# Fitting a Minibinder to a Helix-Turn-Helix Regulator

Our starting design is a 63-residue minibinder that lays two helices against a helix-turn-helix transcriptional regulator from Gammaproteobacteria.

Here is the target: MSSVHDYHQDIIDELIRWIAQQHDKTITTAIVAERAGFSHWHMQRIFKQRTGITLGRYIKNIRLGKAVFELIKGNETVIIIALQYGYESQQTFTRAIKSYTGLSPGVIKRLPNEQKMSLLEWVLNQNSQ

And here is the starting design: MSDEERRRRRARRLARRALALEIIESLYERARRGASPGERSRYLRGADFVLFLIDRLDAADPR

Backbone model:
């Protein structure tokens, strides 16, 4: 039998899963707030309070984490991955990945397997900071 | 540890698992969709590795 349950936590938990499931480059903090039925400001405040990171940071980390995974997997070119994640140019994508990981996409694709595995572990841990 | 800290820790674990699940599902889908035997094996090992990473990260999470 469940005791008193915080319905904001249930909403946040569902949003965490839902955001990770989206493959759409158009997901924004406003879209998330609309889905949850909260004002934009209230959604961002509650998400930060409950998770410890901003909603915008979480969305960005999911997008970039998936992009890094695609780079590690090595089956697609950098430009194709950039387009998949909503970047208009390889240059803009390179800046984002480098800012996020400290490494360019080309470097990531060429990493030895052990370093690729370490990078993936780092990515998985970023959504909890 | 406060109730707020417990909720944040729980949210962190959920976030890691949510992203890891999407990566694992992508790997399983690629293994299933016409990959060569060598590619299939690599995708499946990749999924096992992601599962291992999540278990390790969950165990290392501060109390």
């Amino acid at each position: 039998m469940s005791s008193v349950h915080d319905y904001h936590q249930d909403i946040i938990d569902e949003l965490i899963r839902w955001i990770a499931q989206q493959h759409d480059k158009t997901i924004t903090t406003a879209i998330v707030a609309e889905r949850a039925g909260f004002s934009h400001w209230h959604m961002q405040r509650i998400f930060k309070q409950r998770t410890g990171i901003t909603l915008g940071r979480y969305i960005k980390n999911i997008r970039l984490g998936k992009a890094v995974f695609e780079l590690i997997k090595g089956n697609e070119t950098v430009i194709i991955i950039a387009l998949q994640y909503g970047y208009e140019s390889q240059q803009t994508f390179t800046r984002a990945i480098k800012s996020y990981t400290g490494l360019s996409p080309g470097v990531i694709k060429r990493l030895p397997n052990e370093q690729k595995m370490s990078l993936l572990e780092w990515v998985l841990n970023q959504n909890s900071q | 540890m406060s109730d707020e800290e417990r909720r944040r820790r729980r949210a962190r674990r959920l976030a890691r698992r949510a992203l890891a699940l999407e990566i694992i599902e992508s790997l399983y889908e690629r293994a299933r969709r016409g990959a060569s035997p060598g590619e299939r094996s690599r995708y499946l090992r990749g999924a096992d590795f992601v599962l291992f990473l999540i278990d390790r990260l969950d165990a290392a999470d501060p109390r």

The binder's first helix supplies most of the interface. Its Arg10 forms a salt bridge with target Asp13, its Leu19 sits among target Ile62, Lys66 and Leu124, and its Ile23 and Leu27 meet target Phe69. The second helix mainly follows the target from Met117 to Asn125.

Every structure and binding change here is a computer prediction, with nothing measured. Each variant is built on the working design, meaning the best so far, and its substitutions are kept only if it does better.

## Where the two helices meet the target

We begin with Leu19Ile/Phe49Asp/Leu53Glu. Besides the centrally placed Leu19, this changes Phe49, which touches target Met117, and Leu53, which lies against target Leu120, Glu121 and Leu124. Predicted affinity falls sharply relative to the starting design, and the binder has no reliable placement. Two new acids facing a largely hydrophobic surface, near target Glu121, are a plausible cause.

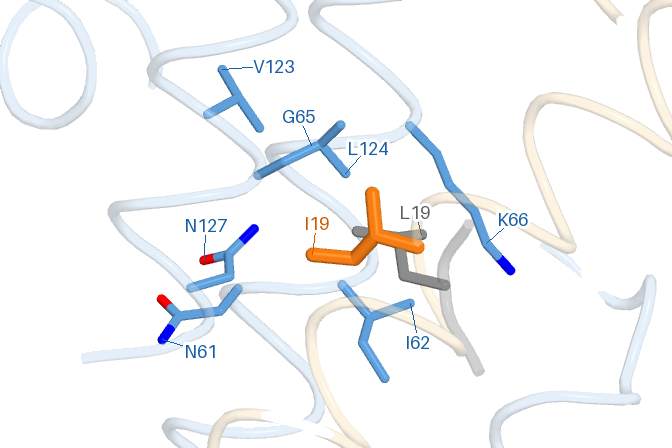
Leu19Ile is shown with the old side chain in gray, the new one in orange, and target residues, including Ile62, Lys66 and Leu124, in blue. In every panel, a dashed line is a polar contact in that particular model; the description keeps to bonds found in a majority of the models.

In Glu4His/Arg12Ser/Leu53Tyr, we replace a glutamate that grazes target Gln49, an arginine against target Ser128, and the leucine beside target Leu120. The binder's modelled hold is much weaker. Its position becomes uncertain, perhaps because tyrosine is too bulky for the leucine's place.

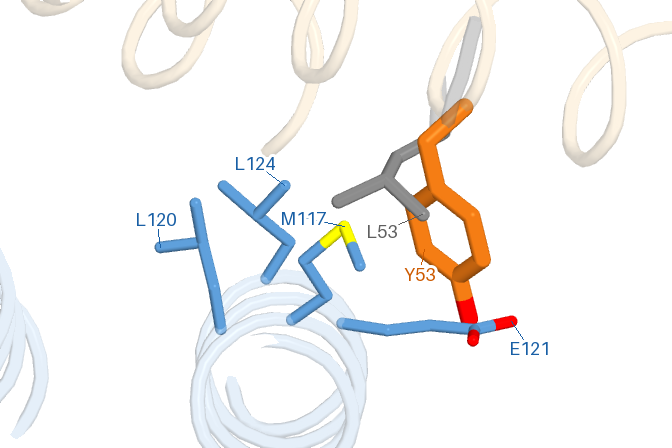
Leu53Tyr is laid onto the earlier design's pose beside target Met117, Leu120, Glu121 and Leu124.

Now take Leu14Asp/Ala20His/Tyr43Gln. Leu14 rests on target Asp13, Ile16 and Arg17, binder Ala20 just reaches target Leu124, and Tyr43 touches target Lys73 while hydrogen bonding to target Asn75. Predicted binding is greatly reduced, with no dependable complex to inspect. Aspartate at position 14 may both sacrifice hydrophobic contact and repel target Asp13.

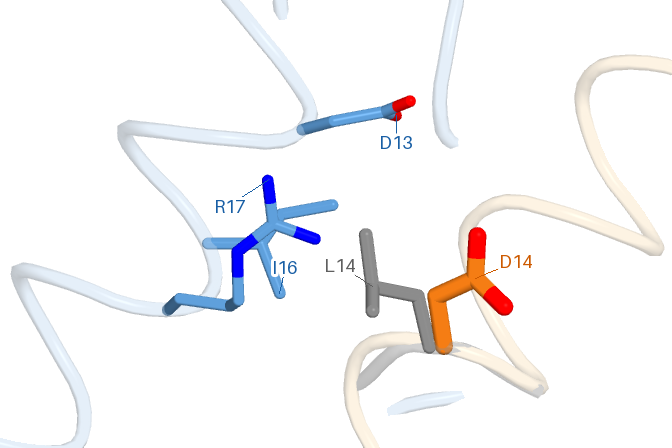
Leu14Asp is overlaid on the earlier pose near target Asp13, Ile16 and Arg17.

Arg7Leu/Tyr43Pro/Leu53Val alters an arginine close to the like charge of target Arg50, the tyrosine at target Lys73 and Asn75, and the leucine at target Leu120. The predicted outcome is a loss of affinity, though a less severe one. Leu7 touches target Met1, Val53 keeps target Glu121 and Leu124, and Pro43 finds no lasting partner. Proline removes the tyrosine's hydrogen bond and may also disturb the second helix.

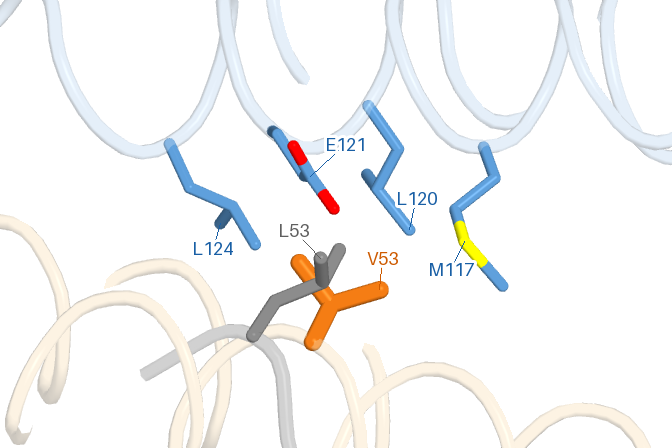
Leu53Val appears with target Met117, Leu120, Glu121 and Leu124.

## Along the first helix and its neighbors

Still on the starting design, Arg10His/Leu14Glu/Tyr43Ser replaces two residues contacting target Asp13, plus the hydrogen-bond partner of target Asn75. Computed affinity decreases steeply, and no clear binding arrangement emerges. Removing a positive charge beside target Asp13 while adding a negative one probably works against binding.

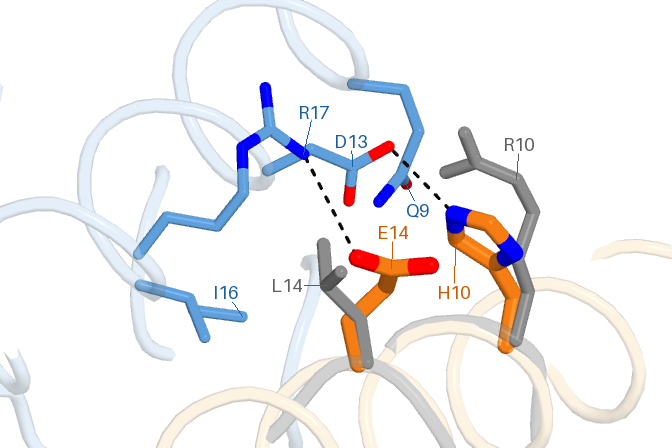
Leu14Glu and Arg10His are drawn near target Gln9, Asp13, Ile16 and Arg17.

Ala15Gln/Leu19Ile/Phe49Ala changes residues touching target Tyr58, Ile62 and Met117, respectively. In this variant the predicted hold is far weaker. Without a trustworthy structure, we can only suggest that a polar amide, a reshaped side chain and a missing ring together erode hydrophobic packing.

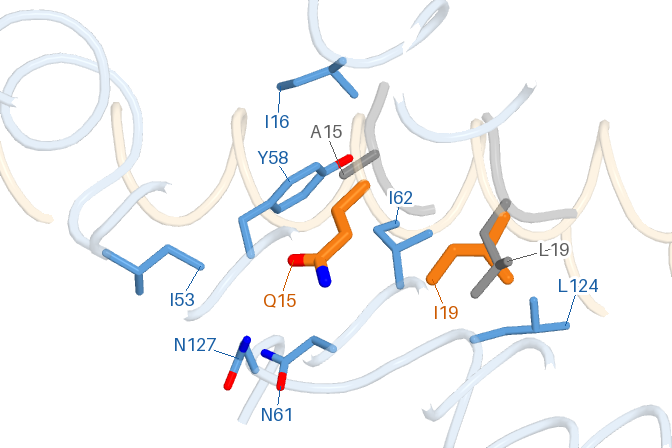
Leu19Ile and Ala15Gln appear among target Ile16, Tyr58, Ile62 and Leu124.

Consider Glu4Phe/Leu19Gly/Leu27Phe, where the old residues brush target Gln49, nestle against target Ile62 and Leu124, and rest on target Phe69. Binding is expected to drop greatly, and the binder cannot be placed with confidence. Glycine is a likely contributor, since it has no side chain to pack and tends to destabilize helices.

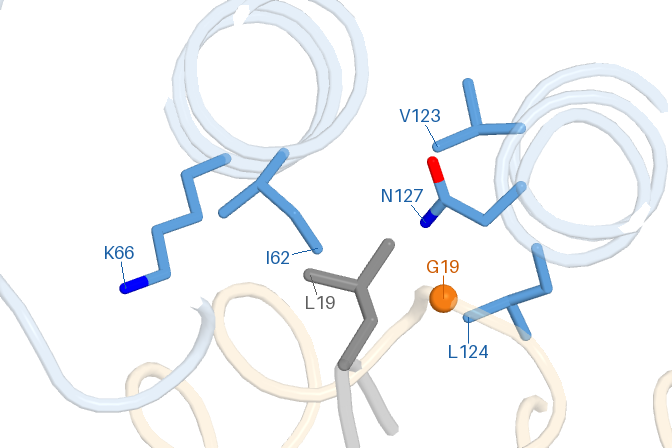
Leu19Gly is superimposed on the earlier pose beside target Ile62, Lys66 and Leu124.

With Ala15Lys/Glu22Asp/Leu27Asn, we change the alanine at target Tyr58, the glutamate against target Ala20, Gln21 and Lys66, and the leucine at target Phe69. The prediction is a large loss of affinity. The new contacts are unresolved, but lysine and asparagine may be costly to bury where nonpolar residues sat.

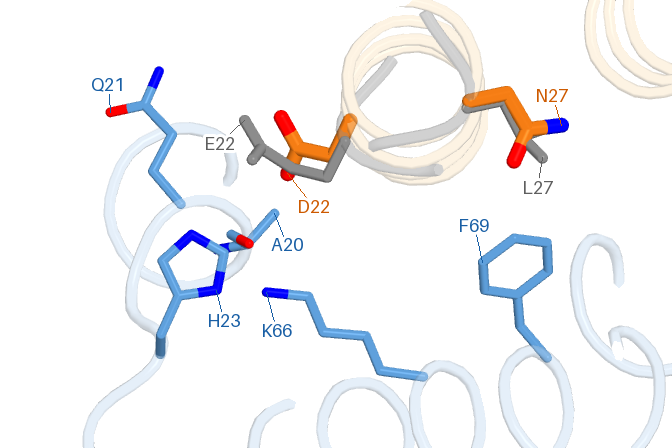
Glu22Asp and Leu27Asn are laid onto the earlier pose near target Ala20, Gln21, Lys66 and Phe69.

## The charged edges

Arg8Ala/Phe49Ile/Arg56Glu involves both helices. Arg8 hydrogen bonds to the backbone of target Gln49 and touches target Gly52, Phe49 meets target Met117, and Arg56 forms a salt bridge with target Glu121. Predicted affinity decreases sharply, leaving no convincing pose. Charge reversal at position 56 could turn attraction into repulsion, while alanine cannot supply the arginine's hydrogen bond.

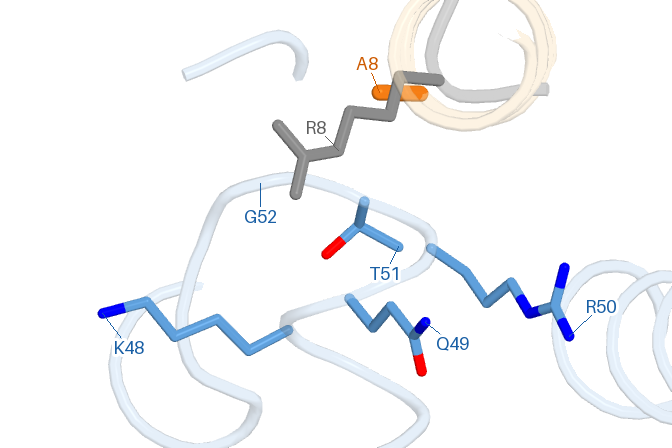
Arg8Ala is shown beside the target stretch from Lys48 to Gly52.

Arg8Met/Leu14Phe/Glu22Gln replaces that same arginine at target Gln49, the leucine on target Ile16, and the glutamate beside target Gln21 and Lys66. The computed hold is much weaker. No reliable contacts are available to explain it, though phenylalanine may crowd position 14.

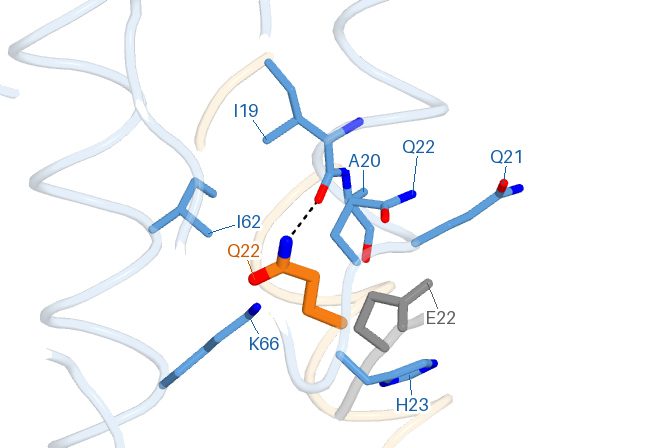
Glu22Gln appears with target Ala20, Gln21, Ile62 and Lys66.

Arg8Tyr/Arg10Asn/Ala11Met covers one helical turn, whose residues contact target Gln49, Asp13 and Thr51, respectively. Modelled binding is strongly reduced. Met11 reaches target Ile16 as well as Thr51, but Tyr8 only skims the surface and Asn10 has no consistent partner. The lost hydrogen bond and salt bridge probably outweigh any added packing.

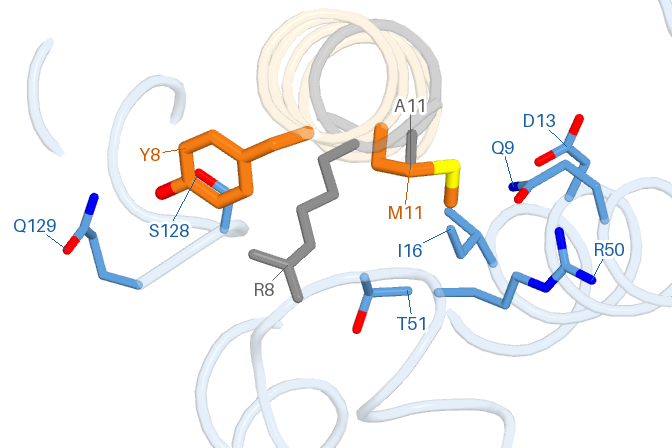
Arg8Tyr and Ala11Met are drawn with target Ile16, Thr51, Ser128 and Gln129.

In Arg7Leu/Leu19Ala/Arg30Lys, the first two old residues touch target Arg50 and the patch around target Ile62, while Arg30 pairs with target Glu70 close to target Lys73. A large loss of affinity is predicted, and the binder's placement is unclear. Alanine may be too short to fill the space Leu19 occupies. Our starting sequence remains the working design.

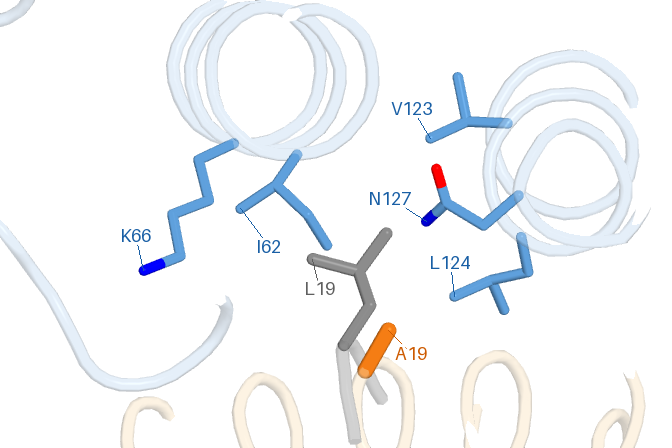
Leu19Ala is overlaid on the earlier pose among target Ile62, Lys66 and Leu124.

## The packing face and its rim

Next is Leu14Val/Gly46Asn/Leu53Ala. Leu14 lies on target Asp13, Ile16 and Arg17, Gly46 has no regular contact, and Leu53 meets target Leu120, Glu121 and Leu124. Predicted affinity increases, and this becomes the working design.

Val14 keeps the same partners, Ala53 retains target Leu120, and Asn46 hydrogen bonds to the backbone of target Lys73. Elsewhere, binder Ala20 settles against target Leu124, and binder Phe49 gains target Ile72 and Lys73. Smaller side chains may let the helices sit closer, although we cannot separate that from the new hydrogen bond.

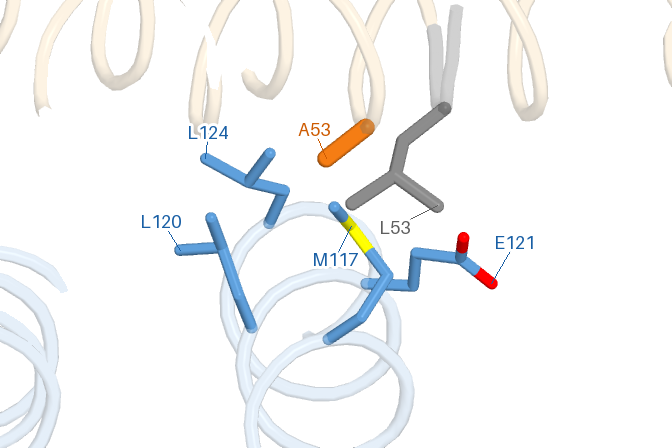
Leu53Ala is shown against target Met117, Leu120, Glu121 and Leu124.

On this background comes Arg7Asp/Ala18Leu/Arg30Tyr. Arg7, still near target Arg50, now forms a salt bridge with target Asp6. Ala18 touches target Arg17, and Arg30 pairs with target Glu70. The binder's predicted hold is far weaker, so we keep the working design. No firm pose emerges, plausibly because both salt bridges are removed and leucine crowds a close approach.

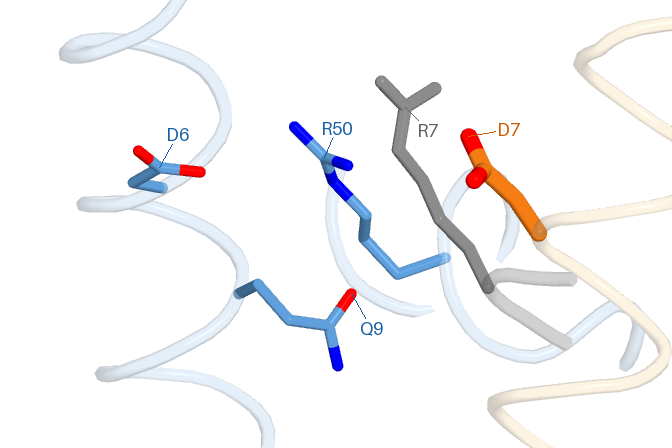
Arg7Asp appears near target Asp6, Gln9 and Arg50.

Asp3Glu/Ala15Met/Arg30Met changes an aspartate with no stable target partner, the alanine on target Tyr58, and the arginine paired with target Glu70. Computed binding improves, and we carry all three substitutions forward.

Met15 reaches target Ile16, Phe47, Thr51, Ile53, Tyr58 and Ser128, and makes a backbone hydrogen bond with target Asn127. Met30 gives up the salt bridge and rests on target Lys73, while Glu3 stays unengaged. Binder Ile23 and Ser26 gain contacts, and binder Leu19, Asn46 and Phe49 give up some. The likeliest benefit is that flexible methionine fills a largely hydrophobic pocket.

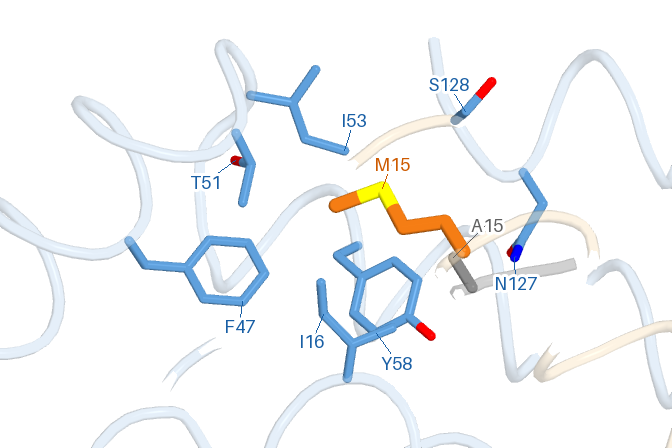
Ala15Met is drawn among target Ile16, Phe47, Thr51, Ile53 and Tyr58.

Glu4Phe/Arg10Lys/Met15Val replaces the glutamate grazing target Gln49, the arginine at target Gln9 and Asp13, and the methionine in that pocket. The predicted outcome is a loss of affinity, so the variant is set aside. Phe4 still makes only glancing contact, and Lys10 preserves the salt bridge. Val15 keeps target Ile16 and Tyr58 but misses target Phe47, Thr51 and Ile53, suggesting that reach matters here.

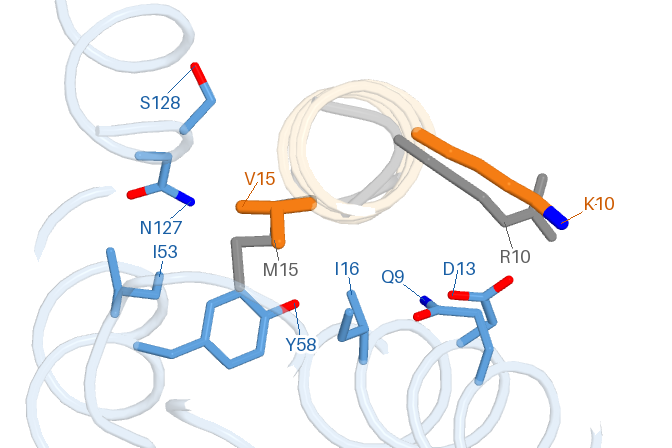
Met15Val and Arg10Lys appear with target Gln9, Asp13, Ile16, Ile53 and Tyr58.

## The whole interface

The best design therefore carries Asp3Glu/Leu14Val/Ala15Met/Arg30Met/Gly46Asn/Leu53Ala. It is predicted to bind far better than the start, with a confidently modelled interface.

Its sequence is: MSEEERRRRRARRVMRRALALEIIESLYEMARRGASPGERSRYLRNADFVLFAIDRLDAADPR

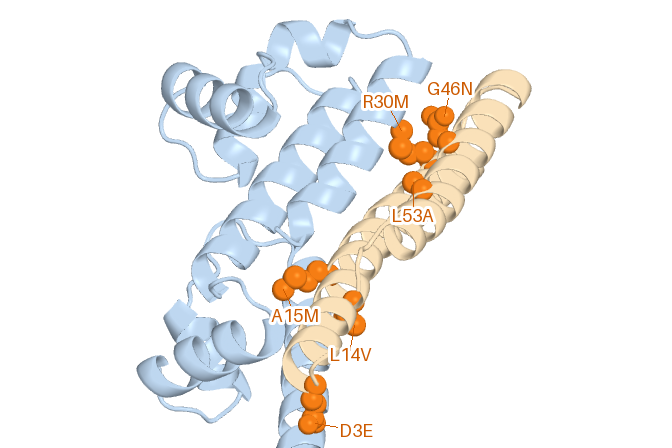
The final complex shows the target in pale blue and the binder in pale orange, with side chains that differ from the start as orange spheres.

So what does this target want? Substitutions always come in groups here, so each preference is an inference. The predictions favor a hydrophobic core on the binder's first helix: a long, flexible methionine at 15 reaching toward target Phe47, leucine at 19 between target Ile62 and Leu124, and Ile23 and Leu27 over target Phe69. Position 14 suits a modest aliphatic residue such as valine, and position 30 accepts methionine.

On the second helix, they favor phenylalanine at 49 against target Met117, a small residue at 53, and asparagine at 46, which hydrogen bonds to target Asn113 in the final complex. Around this core, binder Arg10 and Arg56 complement target Asp13 and Glu121, while binder Arg8 lies against target Thr51 and Gly52.

The predictions argue against acids at binder positions 14, 49, 53 and 56, aromatic rings at 14 and 53, and polar side chains at 15. They also discourage shrinking or reshaping Leu19, and introducing glycine or proline into the contacting helices.